# Designing a helical minibinder against EspC: a mutation-by-mutation walk-through

## The chemical problem

The target was EspC, an excreted virulence factor of the Type VII ESX (diderm) class, from *Cellulomonas*; the chain used may be one domain of it. The site was almost entirely helical. Its middle was greasy, with Phe33, Val36, Phe53 and Met60 beside small residues such as Ala18, Ala22 and Ala64. Charged residues bordered it: Glu43, Asp56, Lys63, Asp70, Glu74, Arg78 and Arg81. A binder therefore had to fill an uneven hydrophobic surface while matching charges around it.

Target sequence: MTDPEKVENRYRSALHGATPGAQTQASWAGSAFSSVLSALANEAWVSTTADTFSKDCTDMQTKAGTAGGDCVDEMTSRYSREPAKVDPTDYRATWY

The starting binder was an 87-residue minibinder with three helices. Helix 1 supplied most of the hydrophobic contacts, while helices 2 and 3 added salt bridges to the target's Asp70, Lys63 and Asp56.

Starting binder sequence: MKKKLIRLREKFKELIRQVWKTSQNLLQIVSRFLPRPPPSPNPPPDDFIAKIRRRVAKPFSRRERRKAFRLLRYYRKELRKDKRARR

Modelled complex:
Amino acid sequence: MTDPEKVENRYRSALHGATPGAQTQASWAGSAFSSVLSALANEAWVSTTADTFSKDCTDMQTKAGTAGGDCVDEMTSRYSREPAKVDPTDYRATWY
Amino acid sequence: MKKKLIRLREKFKELIRQVWKTSQNLLQIVSRFLPRPPPSPNPPPDDFIAKIRRRVAKPFSRRERRKAFRLLRYYRKELRKDKRARR
């Protein structure tokens, strides 16, 4: 028995539409310290202190990028689990 | 001299602010998908968005940030001890 009264899952559609923006923020976070890291590489600050600072900056931006990437992954995973259509009385039918 | 170090510290502060802004933008994007009370019979899985928000809000610790600034201060101290050779 098909259910001819089912309608678009607007929650699912909204998740899909928001994912590119979230990915953009995650990408920016993952390279947040690139200008400082480039400056260190080009300025001949040669010391163990400079090496430690560079590693800490790399670790910090990797953590930020990973957190953002996990956010995108969870949004994508939820999108995959959502039905394409829902009952007209479902809150997802009128999401927005 | 100290101009390069001042610019590096100021740049690092700016980048910390940019990471914070990126986190706020992500939080704004995902906050739209929080279930509204009262929830429907088929709400999103529990803590889906809450889990994401917790991770995004603090991608690195205050301790990590403080260590980075301490290393920059140590570098300044090393430059002052070496007055014989200006680079």

The structures and the binding outcomes below all came from computation; none was measured in a laboratory. Each candidate was compared with the baseline, meaning the best design up to that point.

## F48Q

Phe48, on the binder's helix 2, lay against the target's Glu74, Met75 and Arg78. The mutation replaced its aromatic ring with a polar, uncharged amide. The predicted classification of F48Q was affinity-reducing, so the starting design remained the baseline. Gln48 kept no lasting contact with the target, and binder residues Ile52 and Leu72 lost their contacts with Cys71 and Phe53. Probably the shorter polar side chain could not replace the surface that the ring had covered.

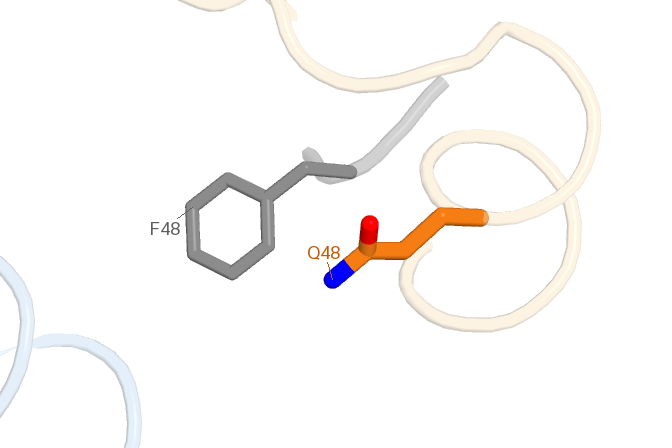
Close-up of F48Q, with the old binder laid onto the new pose, the old side chain in gray and the new one in orange; target residues would be blue, but none is close enough to be drawn. Dashes in these pictures mark polar contacts in a single prediction; the text counts only contacts that most of the models share.

## L15A

Leu15, in the middle of helix 1, touched the target's Phe33 and Val36. The mutation cut it back to a single methyl group. Compared with the baseline, L15A was predicted to produce tighter binding, and it became the new baseline. Ala15 still met Phe33 but no longer reached Val36. Nearby, the binder's Lys11 gained a hydrogen bond to Ser35 and contact with Ala39, and Phe12 reached Met60. One inference is that a smaller residue here let its neighbors settle more closely.

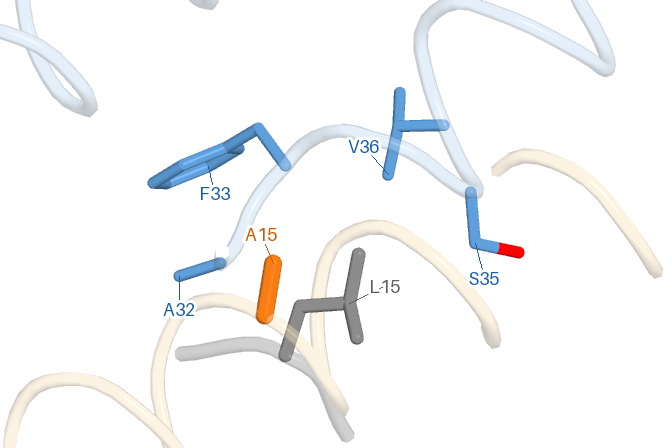
Close-up of L15A with the target's Ala32, Phe33, Ser35 and Val36.

## R55K

Arg55, on helix 2, formed a salt bridge with the target's Asp70. The mutation kept the positive charge but changed the group carrying it. Per the model, R55K probably left recognition of the target intact, and the baseline was retained. Lys55 touched both Asp70 and Glu74, with its salt bridge now to Glu74. Elsewhere, the binder's Glu64 lost its salt bridge to Lys63. The likely reason for the small net effect is that either basic residue can serve this acidic patch.

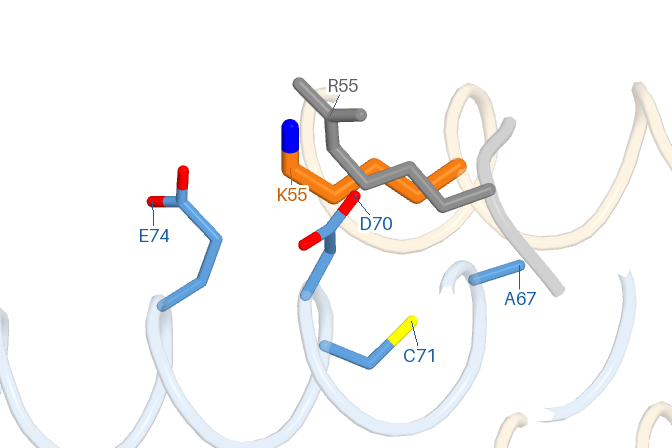
Close-up of R55K with the target's Ala67, Asp70, Cys71 and Glu74.

## F60I

Phe60, in the loop before helix 3, rested against the target's Phe33 and Met60. The mutation exchanged an aromatic side chain for a branched aliphatic one. It would seem that F60I left predicted affinity where it was, and the baseline did not change. Ile60 met the same two target residues, although the binder's Phe33 lost contact with Trp95. Hydrophobic character probably matters more here than an aromatic ring.

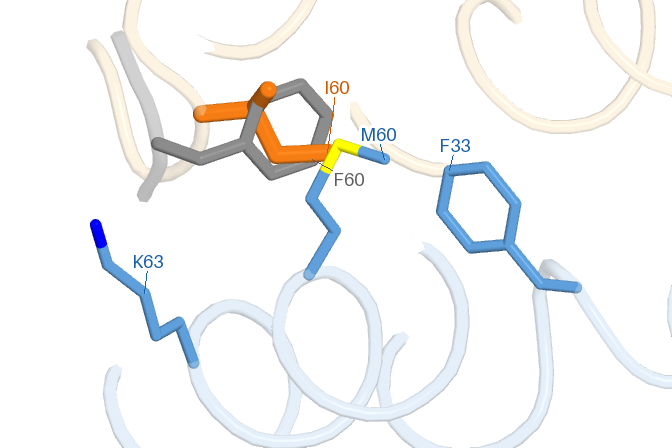
Close-up of F60I with the target's Phe33, Met60 and Lys63.

## P43A

Pro43 sat in the loop between helices 1 and 2, without a lasting contact to the target. The mutation left a small methyl side chain. In the P43A variant, predicted recognition of the target was equal to that of the baseline, which was kept. Ala43 also stayed clear of the target. Nearby, the binder's Asp46 formed a salt bridge with Arg78 and Lys51 touched Glu74, but these additions brought no predicted gain. A residue that makes no contact has little to lose.

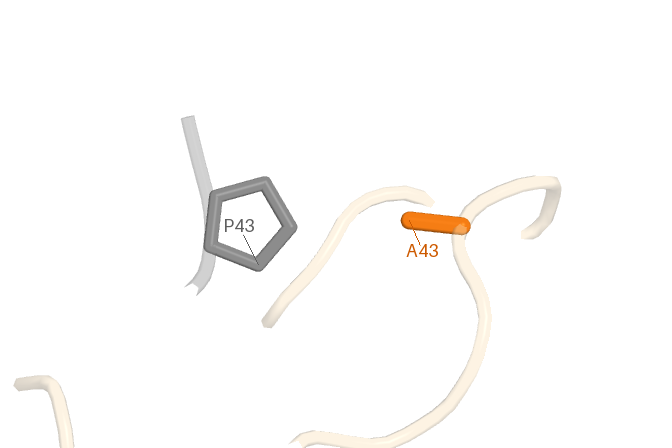
Close-up of P43A, with the old binder laid onto the new pose; no target residue is close enough to be drawn.

## F12I

Phe12, on helix 1, reached into the hydrophobic center of the site, touching the target's Phe33, Phe53, Cys57 and Met60. The mutation put a smaller, non-aromatic side chain there. The affinity annotation for F12I was a predicted decline from the baseline, which therefore stood. Ile12 kept Phe53 and gained Val36, but lost the other three contacts. The binder's Phe60 also came away from Phe33 and Met60. Isoleucine was probably too small to cover what phenylalanine had covered.

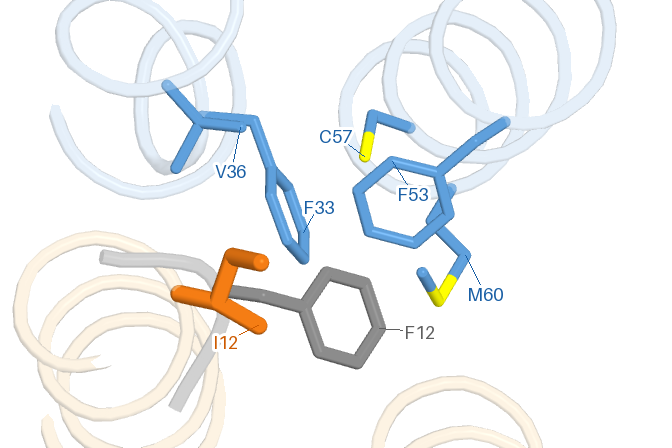
Close-up of F12I with the target's Phe33, Val36, Phe53, Cys57 and Met60.

## P43R

This candidate returned to Pro43, the loop residue without a lasting target contact, and introduced a long, positively charged side chain. The predicted classification of P43R was affinity-neutral, and the baseline carried on unchanged. Arg43 found no stable partner on the target. The binder's Asp46 again paired with Arg78, while its Phe33 lost Trp95. The added charge probably counted for little because it engaged nothing.

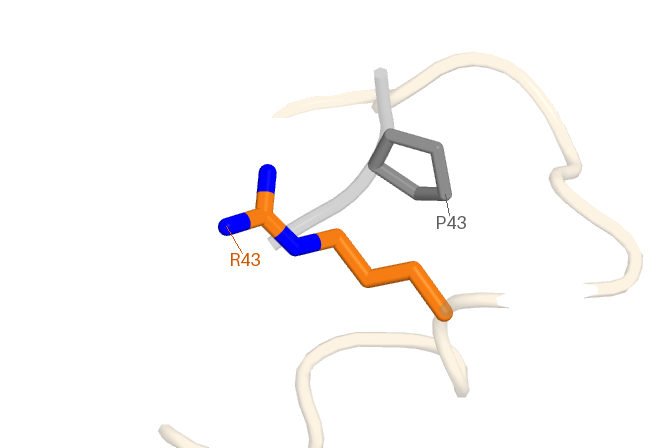
Close-up of P43R, with the old binder laid onto the new pose; no target residue is close enough to be drawn.

## V19M

Val19, on helix 1, touched the target's Ala64. The mutation substituted a longer, more flexible hydrophobic side chain. Compared with the baseline, V19M was predicted to produce looser binding, and it was not carried forward. Met19 actually touched more of the target: Ala32 and Phe33 as well as Ala64. Yet the binder's Lys11 lost Val36, and its Phe60 lost Phe33 and Met60. The longer side chain may have been too large for this spot, disturbing its neighbors.

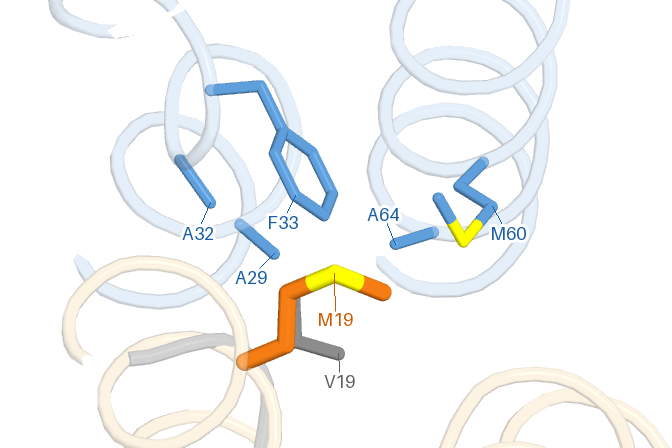
Close-up of V19M with the target's Ala29, Ala32, Phe33, Met60 and Ala64.

## P43W

At Pro43 once more, where the baseline had no lasting contact, the mutation installed a large aromatic side chain. Per the model, P43W probably left recognition of the target intact, so the baseline stayed in place. Trp43 did reach the target, lying against Tyr91, and the binder's Pro39 touched the same residue. This new aromatic contact seems to have added little to the predicted binding, and the contacts alone do not show why.

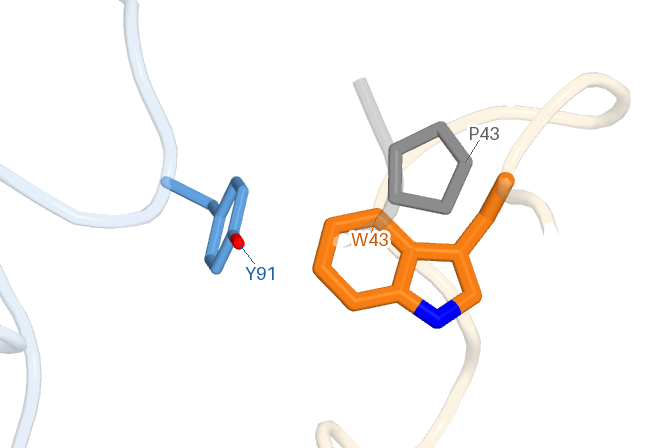
Close-up of P43W with the target's Tyr91.

## S40A

Ser40, in the same loop, had no lasting contact with the target. The mutation removed its hydroxyl group. It would seem that S40A left predicted affinity where it was, and the baseline was unaltered. Ala40 made no lasting contact either. The binder's Asp46 gained a salt bridge with Arg78 and Lys51 gained contact with Glu74, as in P43A, again without a predicted benefit. The hydroxyl was probably dispensable, since it had no partner on the target.

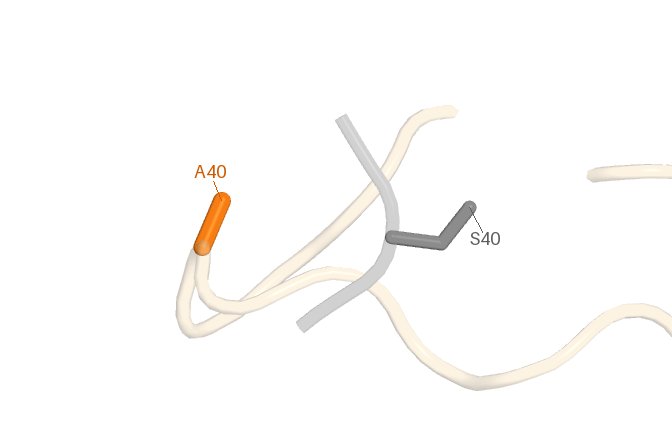
Close-up of S40A, with the old binder laid onto the new pose; no target residue is close enough to be drawn.

## F48R

Phe48 on helix 2 now lay against the target's Glu74 and Arg78. This mutation replaced the ring with a long, positively charged side chain. In the F48R variant, predicted recognition of the target was improved over the baseline, and this design became the new baseline. Arg48 kept contact with Glu74 and formed a salt bridge with it, despite sitting near the like-charged Arg81. The binder's Ile29 also gained Met75, and Leu34 and Ile49 gained Glu74. The opposite charge facing Glu74 probably helped, something the uncharged glutamine of F48Q could not offer.

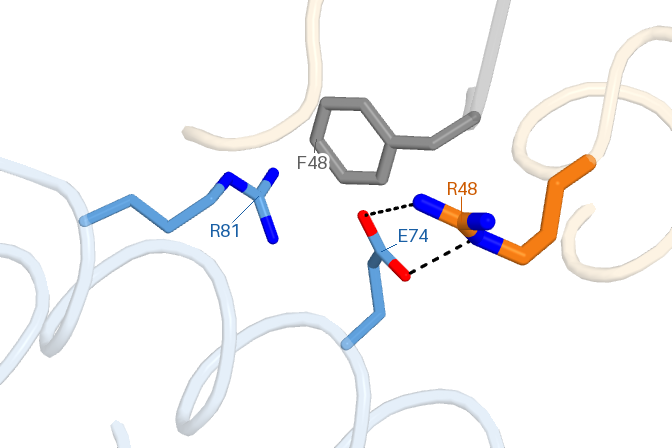
Close-up of F48R, with the old binder laid onto the new pose, and the target's Glu74 and Arg81.

## I29F

Ile29, on helix 1, touched the target's Ala22 and Met75. The mutation introduced a larger aromatic side chain. The affinity annotation for I29F was no predicted departure from the baseline, which was kept. Phe29 spread over Ala18, Gly21, Ala22 and Met75, and the binder's Leu26 gained Gly68 and Cys71. The site evidently accommodated the ring in the model, but the contacts do not explain why the extra coverage brought no gain.

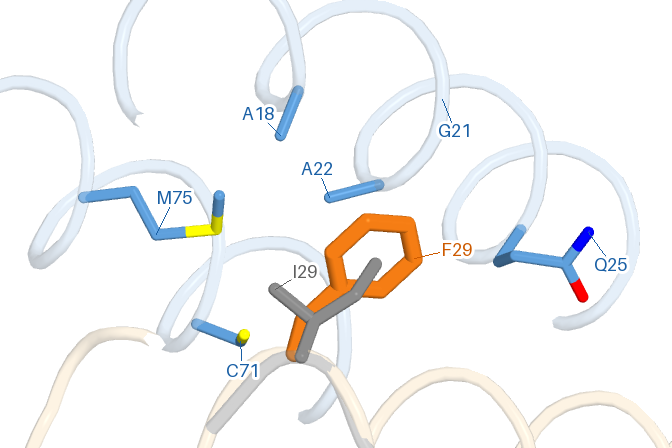
Close-up of I29F with the target's Ala18, Gly21, Ala22, Gln25, Cys71 and Met75.

## A68F

Ala68, on helix 3, sat against the target's Phe53. The mutation put a bulky aromatic ring in place of its methyl group. The predicted classification of A68F was strongly affinity-reducing, and the baseline was left as it was. Phe68 still touched Phe53, but the binder's Leu8 and Lys11 lost Val36, and Glu64 lost contact with Met60. The likely reason is size: there was probably too little room for a ring, and contacts elsewhere suffered.

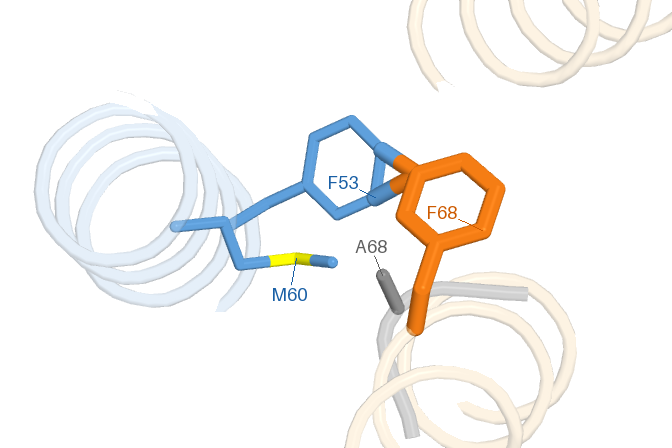
Close-up of A68F with the target's Phe53 and Met60.

## F33V

Phe33, near the end of helix 1, touched the target's Tyr11, Ala14, Leu15, Ala18 and Trp95, while its backbone hydrogen-bonded to Tyr11. The mutation left a much smaller hydrophobic side chain. Compared with the baseline, F33V was predicted to produce equivalent binding, and the baseline remained in use. Val33 kept the backbone hydrogen bond and its contacts with Ala14 and Leu15, and gained Met75. The binder's Arg32 lost its hydrogen bond to the backbone of Tyr96. The retained contacts may have been enough to offset the losses.

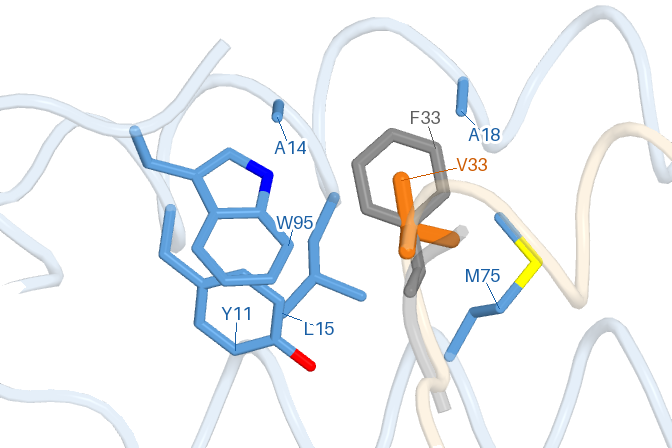
Close-up of F33V with the target's Tyr11, Ala14, Leu15, Ala18, Met75 and Trp95.

## K11L

Lys11, on helix 1, hydrogen-bonded to the target's Ser35 and lay along Val36 and Ala39. The mutation removed its charge and left a purely hydrophobic side chain. Per the model, K11L probably left recognition of the target intact, and the baseline held its place. Leu11 touched Ser35 and Val36 without the hydrogen bond, while the binder's Tyr75 gained Leu40. Contact with Val36 suits a greasy side chain, which may have made up for the lost polar interaction.

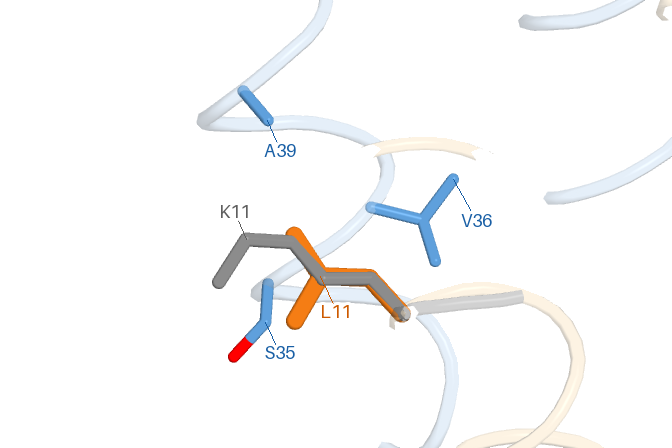
Close-up of K11L with the target's Ser35, Val36 and Ala39.

## K11E

The same Lys11, with its Ser35 hydrogen bond and its contacts to Val36 and Ala39, was next changed to an acidic residue, reversing the charge. It would seem that K11E left predicted affinity where it was, and the baseline was not replaced. Glu11 kept only Val36. Since neither leucine nor glutamate preserved the hydrogen bond, and neither changed the prediction noticeably, that bond probably contributed little on its own.

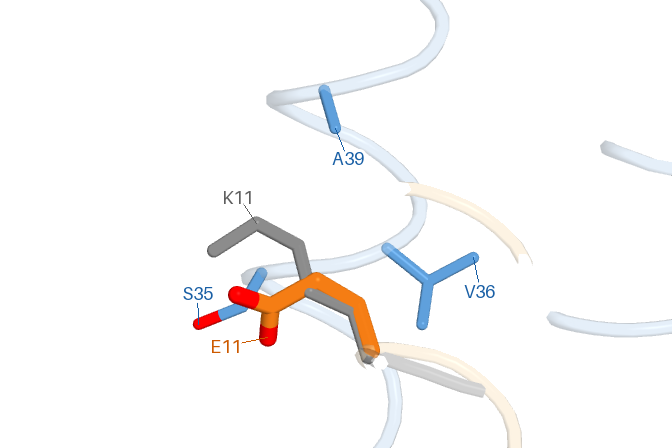
Close-up of K11E with the target's Ser35, Val36 and Ala39.

## K21R

Lys21, on helix 1, came only marginally near the target's Gln25. The mutation exchanged one positively charged side chain for another. In the K21R variant, predicted recognition of the target was equal to that of the baseline, which continued unchanged. Arg21 made the same marginal approach to Gln25. With charge conserved and so little contact at stake, a small effect is unsurprising.

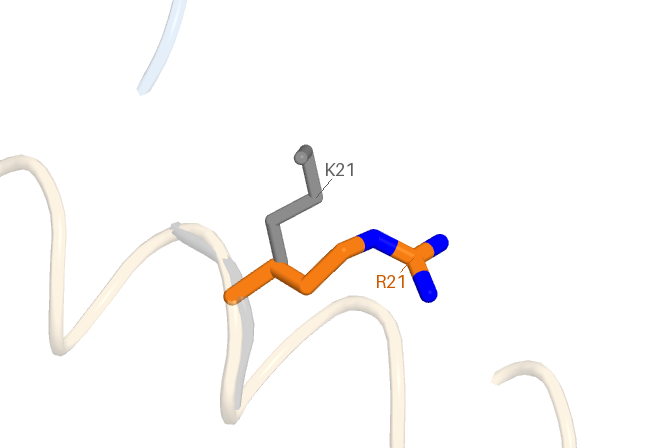
Close-up of K21R; no target residue is close enough to be drawn.

## Y75A

Tyr75, on helix 3, hydrogen-bonded to the target's Glu43 and lay against Trp45. The mutation removed both its ring and its hydroxyl. The affinity annotation for Y75A was no predicted departure from the baseline, which was retained. Ala75 still touched Trp45 but could not make the side-chain hydrogen bond. The binder's Leu8 gained Phe53, while Lys11 lost Val36. The tyrosine's interactions were probably worth little overall at this edge.

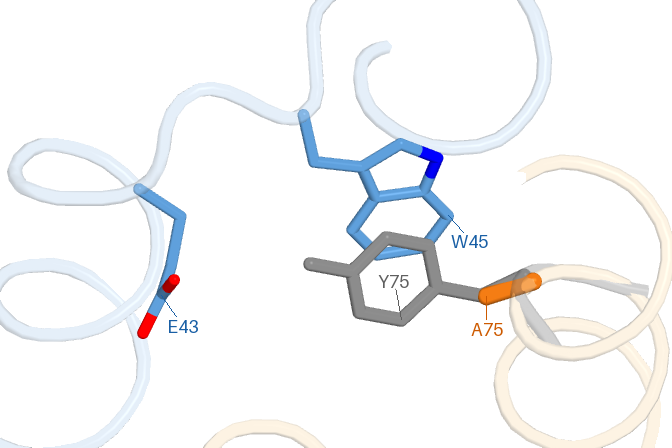
Close-up of Y75A with the target's Glu43 and Trp45.

## V19F

Val19, still in contact with the target's Ala64, was changed this time to a bulky aromatic residue. The predicted classification of V19F was strongly affinity-reducing, and the baseline stood. Phe19 touched Ala32, Phe33, Met60 and Ala64, more than valine had. However, the binder's Lys11 lost Val36, Phe12 lost Met60 and Gln18 lost Ala32. As with methionine, the side chain was probably too large here, gaining contacts of its own at its neighbors' expense.

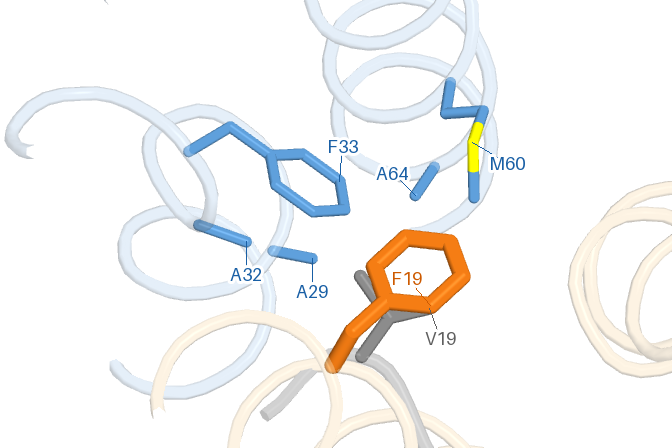
Close-up of V19F with the target's Ala29, Ala32, Phe33, Met60 and Ala64.

## The overall best design

The best design combined L15A and F48R. It was predicted to bind far better than the starting design, and the model was confident of its interface.

Final binder sequence: MKKKLIRLREKFKEAIRQVWKTSQNLLQIVSRFLPRPPPSPNPPPDDRIAKIRRRVAKPFSRRERRKAFRLLRYYRKELRKDKRARR

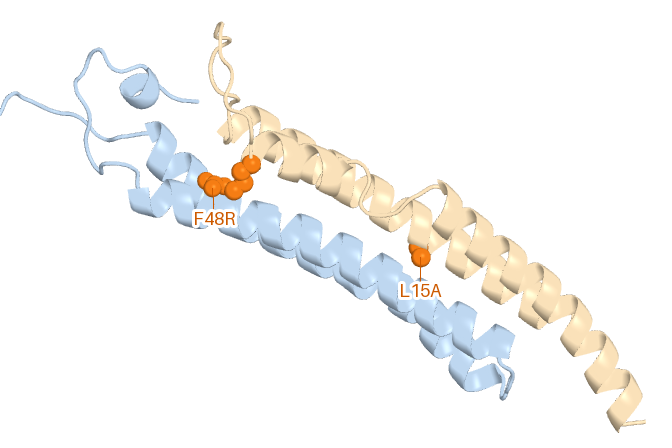
The whole final complex, with the target in pale blue, the binder in pale orange, and the side chains that differ from the start as orange spheres.

## What this target wants from a binder

The predictions favor a helix 1 that covers the hydrophobic center without overfilling it. Position 12 wants a large aromatic side chain: phenylalanine spans the target's Phe33, Phe53, Cys57 and Met60, and isoleucine was predicted to be worse. Position 15 favors alanine over leucine. Position 19 favors compact valine; methionine was predicted to weaken binding and phenylalanine to weaken it greatly, although both touched more of the target. Counting contacts at the mutated residue alone can therefore mislead.

On helix 3, position 68 wants to stay small beside Phe53, as phenylalanine there carried a large predicted penalty. On helix 2, position 48 favors arginine, which can pair with Glu74. Glutamine fared worse than phenylalanine there, though it was tested before L15A was in place. Position 55 accepts either arginine or lysine near Asp70 and Glu74, so a positive charge looks suitable, but no uncharged residue was tried.

Other positions appear tolerant. Position 60 accepts phenylalanine or isoleucine, position 29 isoleucine or phenylalanine, and position 33 phenylalanine or valine. Position 11 accepted lysine, leucine and glutamate alike, and position 75 accepted alanine in place of tyrosine. Changes at positions 21, 40 and 43 made no clear predicted difference, so they offer freedom for other design needs rather than an evident route to stronger binding.

What the predictions advise against is bulk at positions 19 and 68, a smaller side chain at position 12, and an uncharged polar residue at position 48. The broader lesson is to match size in the center and charge at the rim, then check whether neighboring contacts survive.